# Reading a nanobody's interface with thioredoxin

The surface of thioredoxin that this nanobody covers consists of a β-strand, a neighbouring helix and a few charged loop residues. The strand offers backbone groups for hydrogen bonding, while side chains from strand and helix together form a largely hydrophobic patch. All structures and outcomes described here are computed predictions, and none comes from an experiment.

Target sequence: MSKFGELINAQVPVLIDFYTDWNESSVSMHPVIKDVAAALGDKAKVIKIDVDKNQELAEALRIKGLPTLMIYKEGQMIWRQSGELDANTIIGIVQEQFSL

Starting nanobody: DVQLVESGGGLVQPGGSLRLSCAASGFTGSKYYMGWFRQAPGKEREFIGGIYPSGRFAYYAVSVKGRFTISRDNSKNTLYLQMNSLRPEDTAVYYCAAADHLLSDDERYYIYWGQGTLVTVSS

Predicted complex (target, then binder):
Amino acid sequence: MSKFGELINAQVPVLIDFYTDWNESSVSMHPVIKDVAAALGDKAKVIKIDVDKNQELAEALRIKGLPTLMIYKEGQMIWRQSGELDANTIIGIVQEQFSL
Amino acid sequence: DVQLVESGGGLVQPGGSLRLSCAASGFTGSKYYMGWFRQAPGKEREFIGGIYPSGRFAYYAVSVKGRFTISRDNSKNTLYLQMNSLRPEDTAVYYCAAADHLLSDDERYYIYWGQGTLVTVSS
């Protein structure tokens, strides 16, 4: 199982922030993702992936806009969005995954 | 056949309001993630917000958050976009779209599209 495959195959939803250090929106989103992680606690895993260090993965996932946020549940992508969002919006999206 | 039909577009002054509707037929709309997109003249189509199948949760692009509200009435198979505090930069053709697997700003995940309705915001 690949390192990425192991990351997304968790018992809780996995929120992934694909970022670069040179992209202003990626940098602006850092404190937002930190707030999301604090709010979600053990209910979700929050992972940051540097696109420049993971170019083959980013190409395979067709990462184009930055940052790109994804939510995985049981190994499947269930949400994807590029650009900036506020923390409450991201928290709400993750929480919708617990509700039917 | 599956159809999405937008309506409610028109000319409105800055600061005004419009409500768009998207009537769905040929499928059970409550099984789909629904999104609103818009395309201004000479620009690429952009995601403006989406709503989950349940209708309980919607979210918005930064450019429209606080001004636009998405809702759905699953008994009528209809999606709505309430647009308030309209600005000239909101001038665009507005599209509704449906996806069966996830909600995204990436239009490639949407399998059904409406024809669009024109909104013009001008003095």

Residues are numbered sequentially along each chain, without an antibody numbering scheme. Every change is in the binder, and each mutant is made from and compared with the working design, meaning the best one so far.

## CDR3 along the target's strand

In the starting design, binder Asp105 rests against target Gln81 and hydrogen-bonds to both the backbone and side chain of Ser82. Is predicted binding better after D105E, or not? It is not: it is far worse. The mutant cannot be placed reliably on the target, so there are no new contacts to inspect. Glutamate keeps the charge and adds a methylene group, which suggests that length matters here.

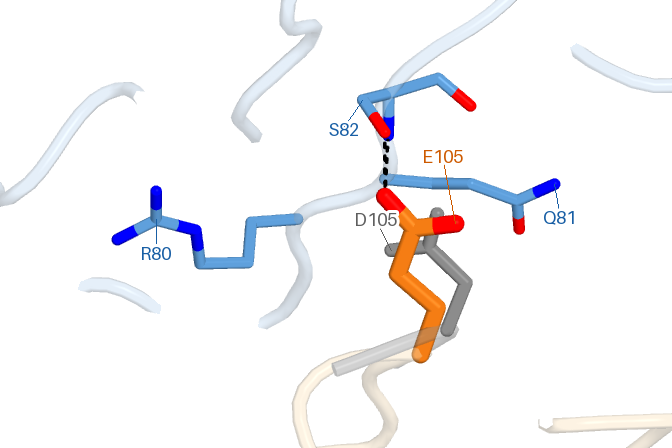
D105E beside target Arg80, Gln81 and Ser82, with the old side chain in gray, the new one in orange and target residues in blue. Only one of the repeated predictions is pictured each time, with dashes for its possible hydrogen bonds; the text goes by what most predictions agree on, which may be fewer bonds.

R108K changes a binder arginine that lies near the target's positively charged Arg62, Lys64 and Arg80. Is this mutant expected to bind worse? No, about equally. The lysine is close only to Arg62, but binder Leu102 loses its contact with target Trp79, and binder Tyr109 its hydrogen bond to Arg80. Any relief from repulsion may be offset by those losses.

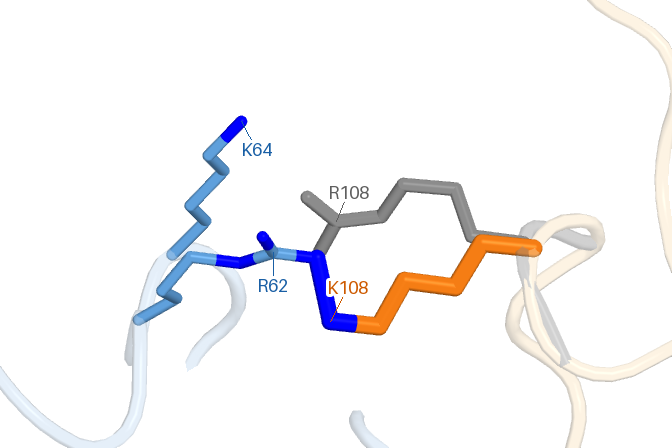
R108K with target Arg62 and Lys64.

Binder Leu102 lies across target Met77, Ile78 and Trp79. Which way, if any, does L102V move predicted binding? Upward, and the mutant becomes the working design. Valine covers the same residues, while binder Leu103 gains a backbone-to-backbone hydrogen bond with Ile78 and a contact with Trp79. Binder Tyr52 also gains a hydrogen bond to the backbone of target Ile93. Valine's β-branched shape favors an extended backbone, so it may help CDR3 pair with the target's strand.

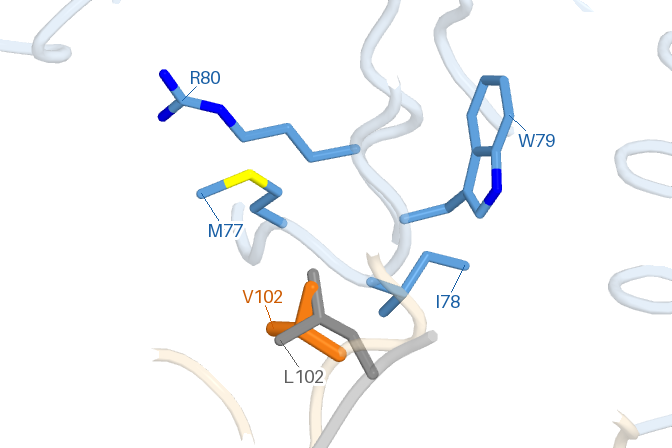
L102V with target Met77, Ile78, Trp79 and Arg80.

Binder Asp105 now has a backbone hydrogen bond with target Arg80 as well as its Gln81 and Ser82 contacts. Does D105Y improve modelled binding? No, it makes it much worse, and no dependable bound arrangement emerges. A bulky ring probably cannot fit where the short aspartate meets the strand.

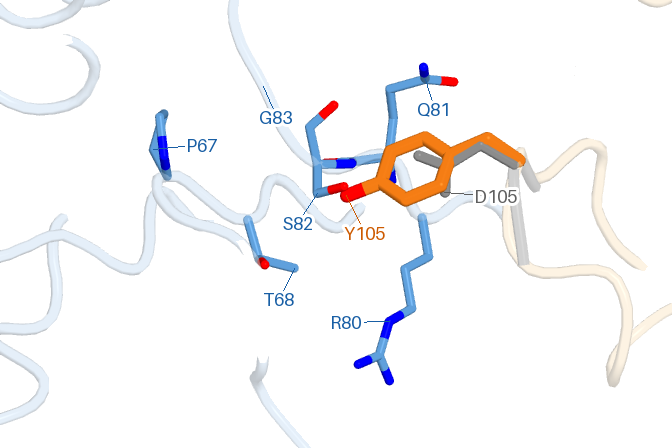
D105Y laid onto the earlier design's pose, with target Pro67, Thr68 and Arg80 through Gly83.

## CDR2 and the target's helix

Y52F removes the hydroxyl from binder Tyr52, which leans on target Glu96 and hydrogen-bonds to Gln97 and the backbone of Ile93. Is the mutant predicted to bind worse? No, far better, and Y52F joins L102V in the working design. Phenylalanine gives up those hydrogen bonds and nestles against Trp79, Ile93 and Glu96. Elsewhere, binder Arg56 gains a hydrogen bond to target Ser99, and binder Asp105 trades its bond to the Ser82 side chain for one to Gln81. Without the polar hydroxyl, the ring seems freer to settle into the hydrophobic patch.

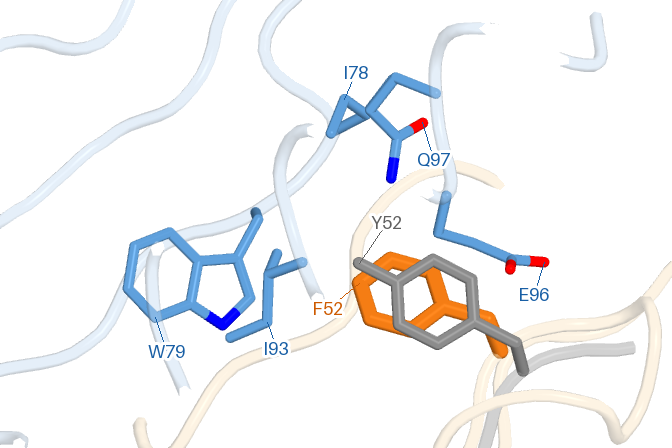
Y52F with target Trp79, Ile93, Glu96 and Gln97.

F52S replaces that ring, which touches target Trp79, Ile93 and Glu96, with a small polar group. In what direction does computed binding go? Steeply downward. Serine only grazes Glu96. Binder Asp105 regains its Ser82 bond, but binder Arg56 and the framework's Lys65 lose their hydrogen bonds to target Ser99 and Thr89, respectively. The likely cost is leaving the hydrophobic patch partly uncovered.

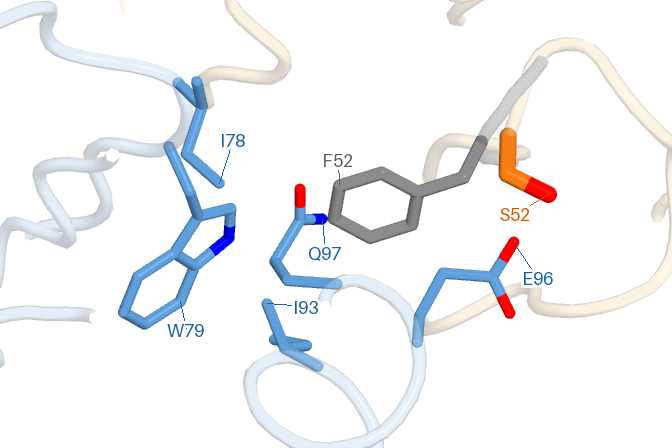
F52S with target Trp79, Ile93 and Glu96.

## CDR3, the strand and the basic loop

Binder His101 makes only glancing contact with target Met77 and Ile78. Is binding predicted to be better after H101W? Not better, but essentially unchanged. Tryptophan does press against Met77, and binder Arg108 is no longer near target Arg80. However, binder Asp105 loses its hydrogen bonds with Arg80 and Gln81, so gains and losses may cancel.

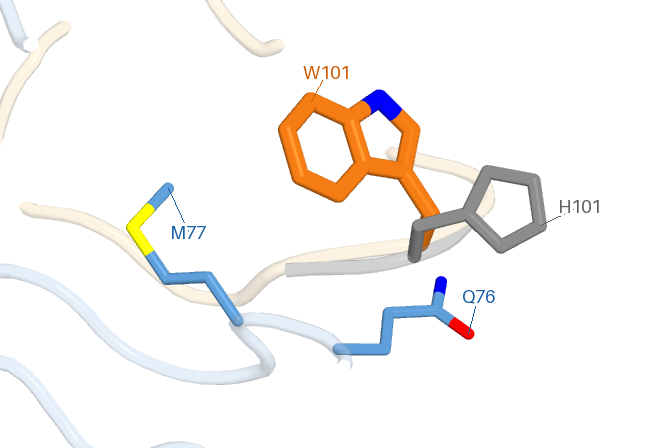
H101W with target Gln76 and Met77.

D105P replaces the binder aspartate that hydrogen-bonds to target Gln81 and the backbones of Arg80 and Ser82. Should we expect weaker binding? Yes, the prediction is worse. Proline still lies against Gln81 but makes none of those bonds, and binder Ser104 stops packing against Arg80. Proline has neither a backbone NH nor a polar side chain, which plausibly explains the loss.

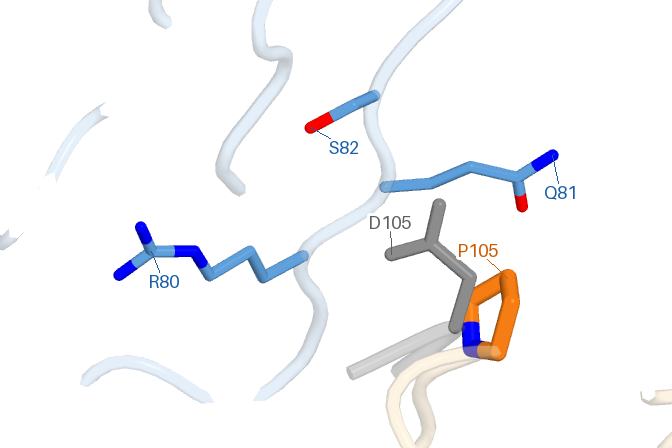
D105P with target Arg80, Gln81 and Ser82.

H101V puts a small hydrophobic residue where binder His101 brushes target Met77 and Ile78. Which way does predicted binding shift? Neither way to speak of. Valine touches the same pair just as lightly, suggesting that this side chain contributes little to the interface.

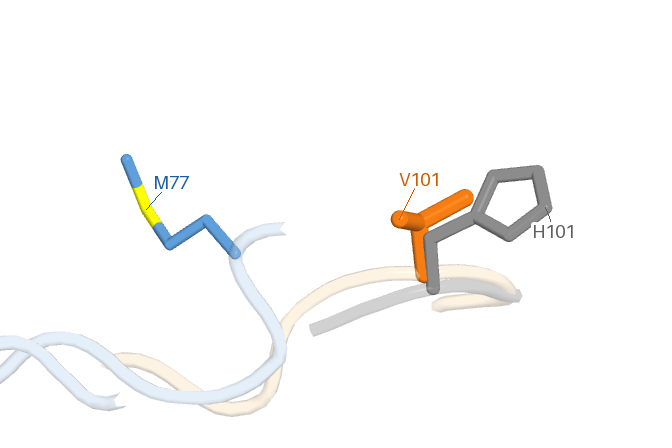
H101V with target Met77.

In the working design, binder Arg108 sits near the like charges of target Arg62 and Arg80. Is modelled binding better after R108Y, or not? It stays about the same. Tyrosine lies against Arg62, which also gains a salt bridge with binder Asp106. These contacts look favorable and do not explain the lack of improvement.

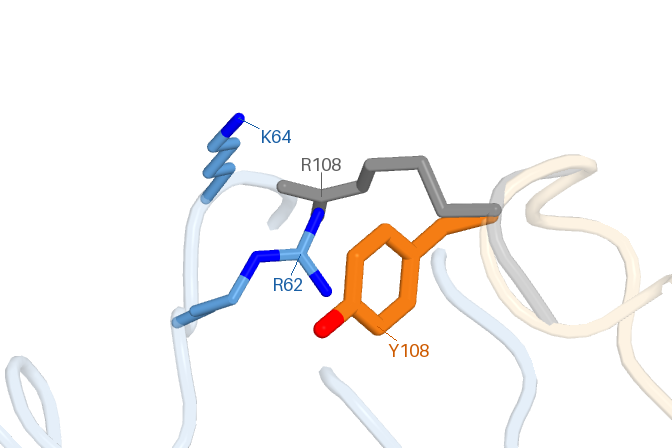
R108Y with target Arg62 and Lys64.

Binder Ser104 tucks against target Arg80 and hydrogen-bonds to its backbone. Is the S104V mutant predicted to bind worse? Yes, far worse, with no trustworthy placement on the target. Valine lacks the hydroxyl and adds bulk, so it probably both removes a hydrogen bond and crowds the strand.

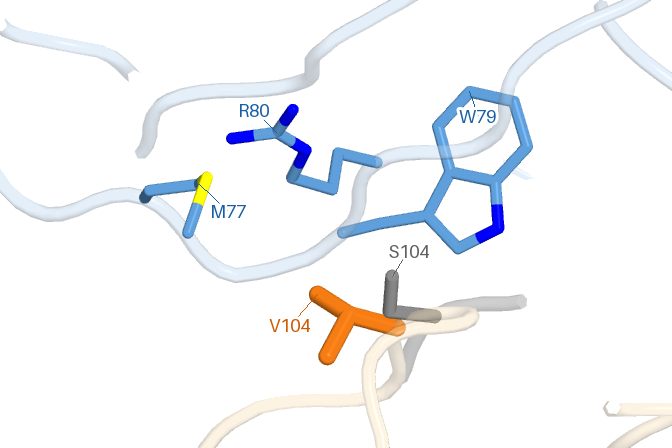
S104V with target Met77, Trp79 and Arg80.

H101I+L103T+Y109E alters three binder residues together. His101 skims target Met77 and Ile78, Leu103 pairs its backbone with Ile78 and Arg80, and Tyr109 contacts Met77 and Arg80, hydrogen-bonding to the latter. Where does predicted binding go? Sharply down, and the complex can no longer be modelled with confidence. Since other changes at position 101 are tolerated, losing Leu103 or Tyr109 is the likelier cause, but this mutant cannot separate the three.

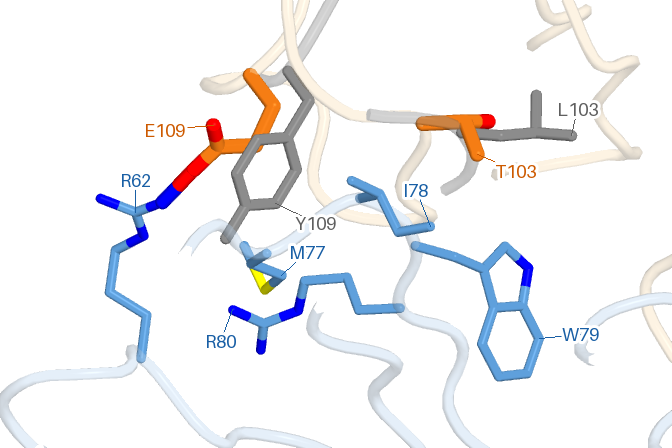
L103T and Y109E with target Arg62 and Met77 through Arg80.

R108D reverses the binder's charge near target Arg62 and Arg80. Does computed binding improve? No, it is about level. Aspartate makes no lasting contact with the target, perhaps because it is too short to reach the basic residues. Removing the like charge does not appear to be enough.

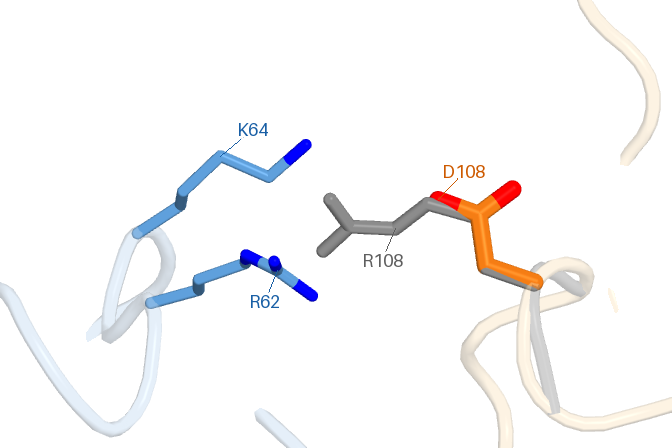
R108D with target Arg62 and Lys64.

D105E returns, now alongside Val102 and Phe52, where binder Asp105 bonds to target Gln81 and the backbones of Arg80 and Ser82. Is this mutant expected to bind worse? Yes, by a wide margin. Glutamate touches Gln81 and hydrogen-bonds to Ser82's backbone and side chain, but the bonds to Arg80 and Gln81 are gone. Binder Arg108 also ends up near target Lys64 instead of Arg80. The longer side chain may push the loop out of its close fit with the strand.

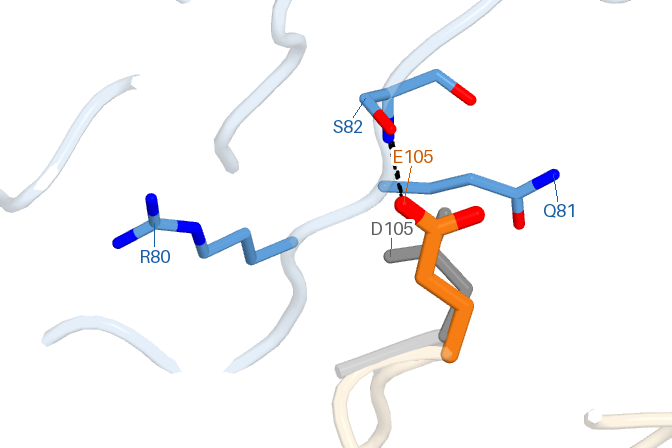
D105E with target Arg80, Gln81 and Ser82.

D105Y also returns in this setting, replacing the same aspartate along target Arg80, Gln81 and Ser82. Which direction does predicted binding take? Far downward, again without a reliable bound structure. The changes at binder positions 52 and 102 apparently make no room for a ring here.

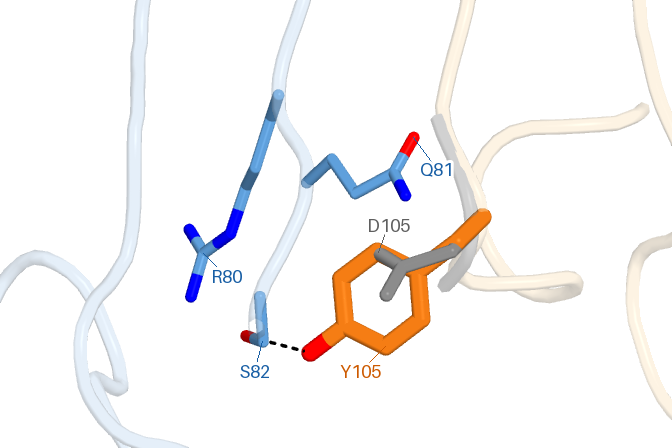
D105Y with target Arg80, Gln81 and Ser82.

## CDR2 around target Glu96

Binder Ser54 hydrogen-bonds to Glu96 on the target's helix. Is predicted binding better after S54T? It is much the same. Threonine keeps the hydroxyl and the bond, and its extra methyl group seems neither to help nor to interfere.

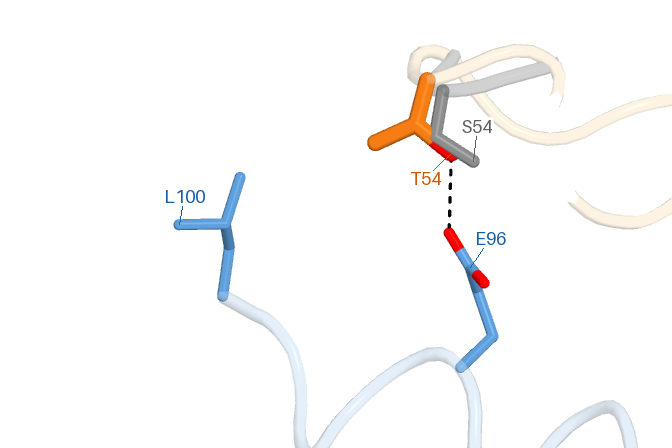
S54T with target Glu96 and Leu100.

Binder Phe57 covers target Gly92, Ile93 and Glu96. Does the F57I mutant bind worse in the model? No, about equally. Isoleucine covers the same stretch of helix, although binder Arg56 loses its bond to target Ser99. Hydrophobic bulk may matter more here than aromaticity.

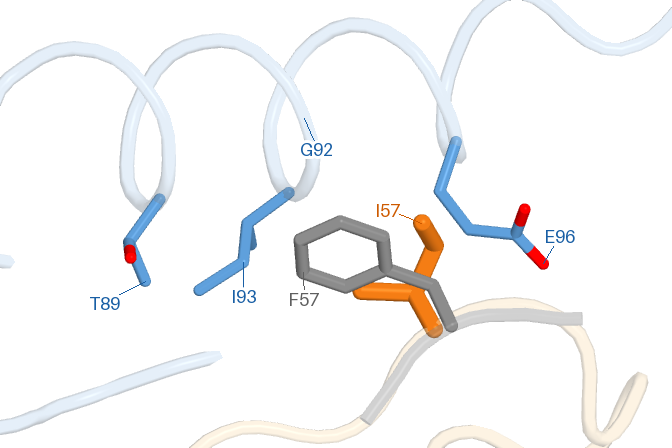
F57I with target Thr89, Gly92, Ile93 and Glu96.

## From the rim to the strand

G29F+H101R+R108E changes binder Gly29 in CDR1, which has no stable target contact, along with His101, lightly touching target Met77 and Ile78, and Arg108, near target Arg62 and Arg80. Which way does predicted binding move? Upward, and all three changes enter the working design. Phe29 still makes no stable contact, Arg101 only brushes Met77 and Ile78, and Glu108 just reaches Arg62 and Lys64. Binder Arg56 loses its bond to target Ser99. Glutamate may suit the basic loop, but the contacts do not explain the gain, and no single change can be credited.

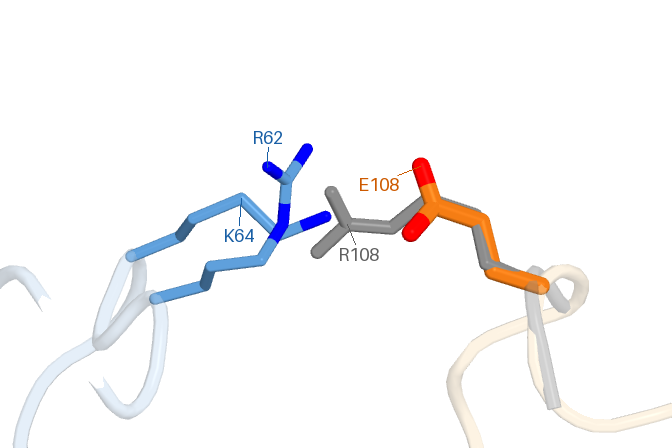
R108E with target Arg62 and Lys64.

In this working design, binder Asp105 rests on target Gln81 and hydrogen-bonds to it and to the Ser82 backbone. Is modelled binding better after D105S, or not? Not better: it is worse. Serine keeps the Gln81 contact and the Ser82 backbone bond, and adds a backbone bond with Arg80, but loses the hydrogen bond to Gln81. It seems to fit the space without replacing what the carboxylate provides.

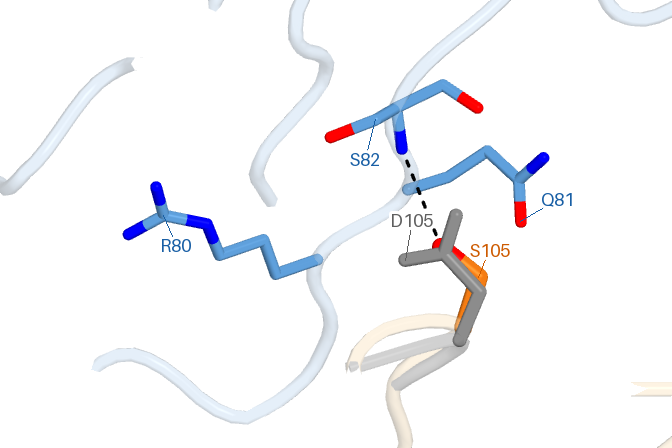
D105S with target Arg80, Gln81 and Ser82.

## The whole interface

The best design of the series carries G29F+Y52F+H101R+L102V+R108E. It is predicted to bind far better than the starting nanobody, and its interface is modelled with confidence.

Its sequence: DVQLVESGGGLVQPGGSLRLSCAASGFTFSKYYMGWFRQAPGKEREFIGGIFPSGRFAYYAVSVKGRFTISRDNSKNTLYLQMNSLRPEDTAVYYCAAADRVLSDDEEYYIYWGQGTLVTVSS

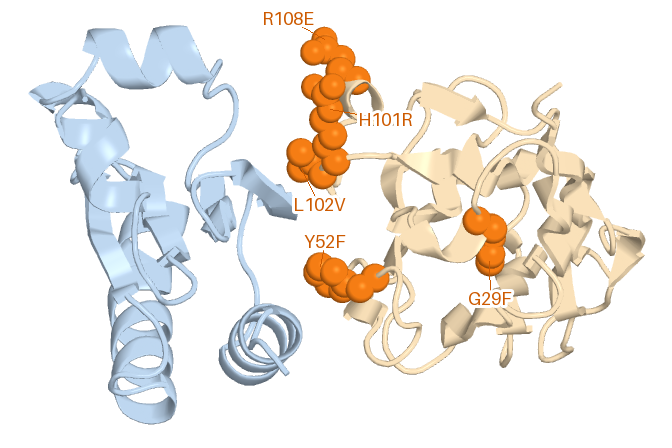
The final complex, with thioredoxin in pale blue, the nanobody in pale orange and side chains that differ from the start as orange spheres.

So what does this target want from a binder? Along the helix, the predictions favor hydrophobic cover, especially phenylalanine at binder position 52, where tyrosine and serine both do far worse. Position 57 accepts phenylalanine or isoleucine, and position 54 serine or threonine. Binder Tyr59 spans strand and helix, while Arg56 and Lys65 form salt bridges with target Glu96 and Asp86, though no mutant tests these three.

At the rim, the predictions allow more freedom. Single changes at binder positions 101 and 108 make little difference, and Phe29, Arg101 and Glu108 are favored only as a set.

Along the strand, they favor a closely paired CDR3, with valine over leucine at 102, a small hydroxyl-bearing serine at 104 and a short, acidic aspartate at 105. Leu103 and Tyr109 are best retained, although they are only changed in combination. Avoid proline or serine at 105, and above all avoid added bulk where the loop meets the strand: valine at 104, or glutamate or tyrosine at 105.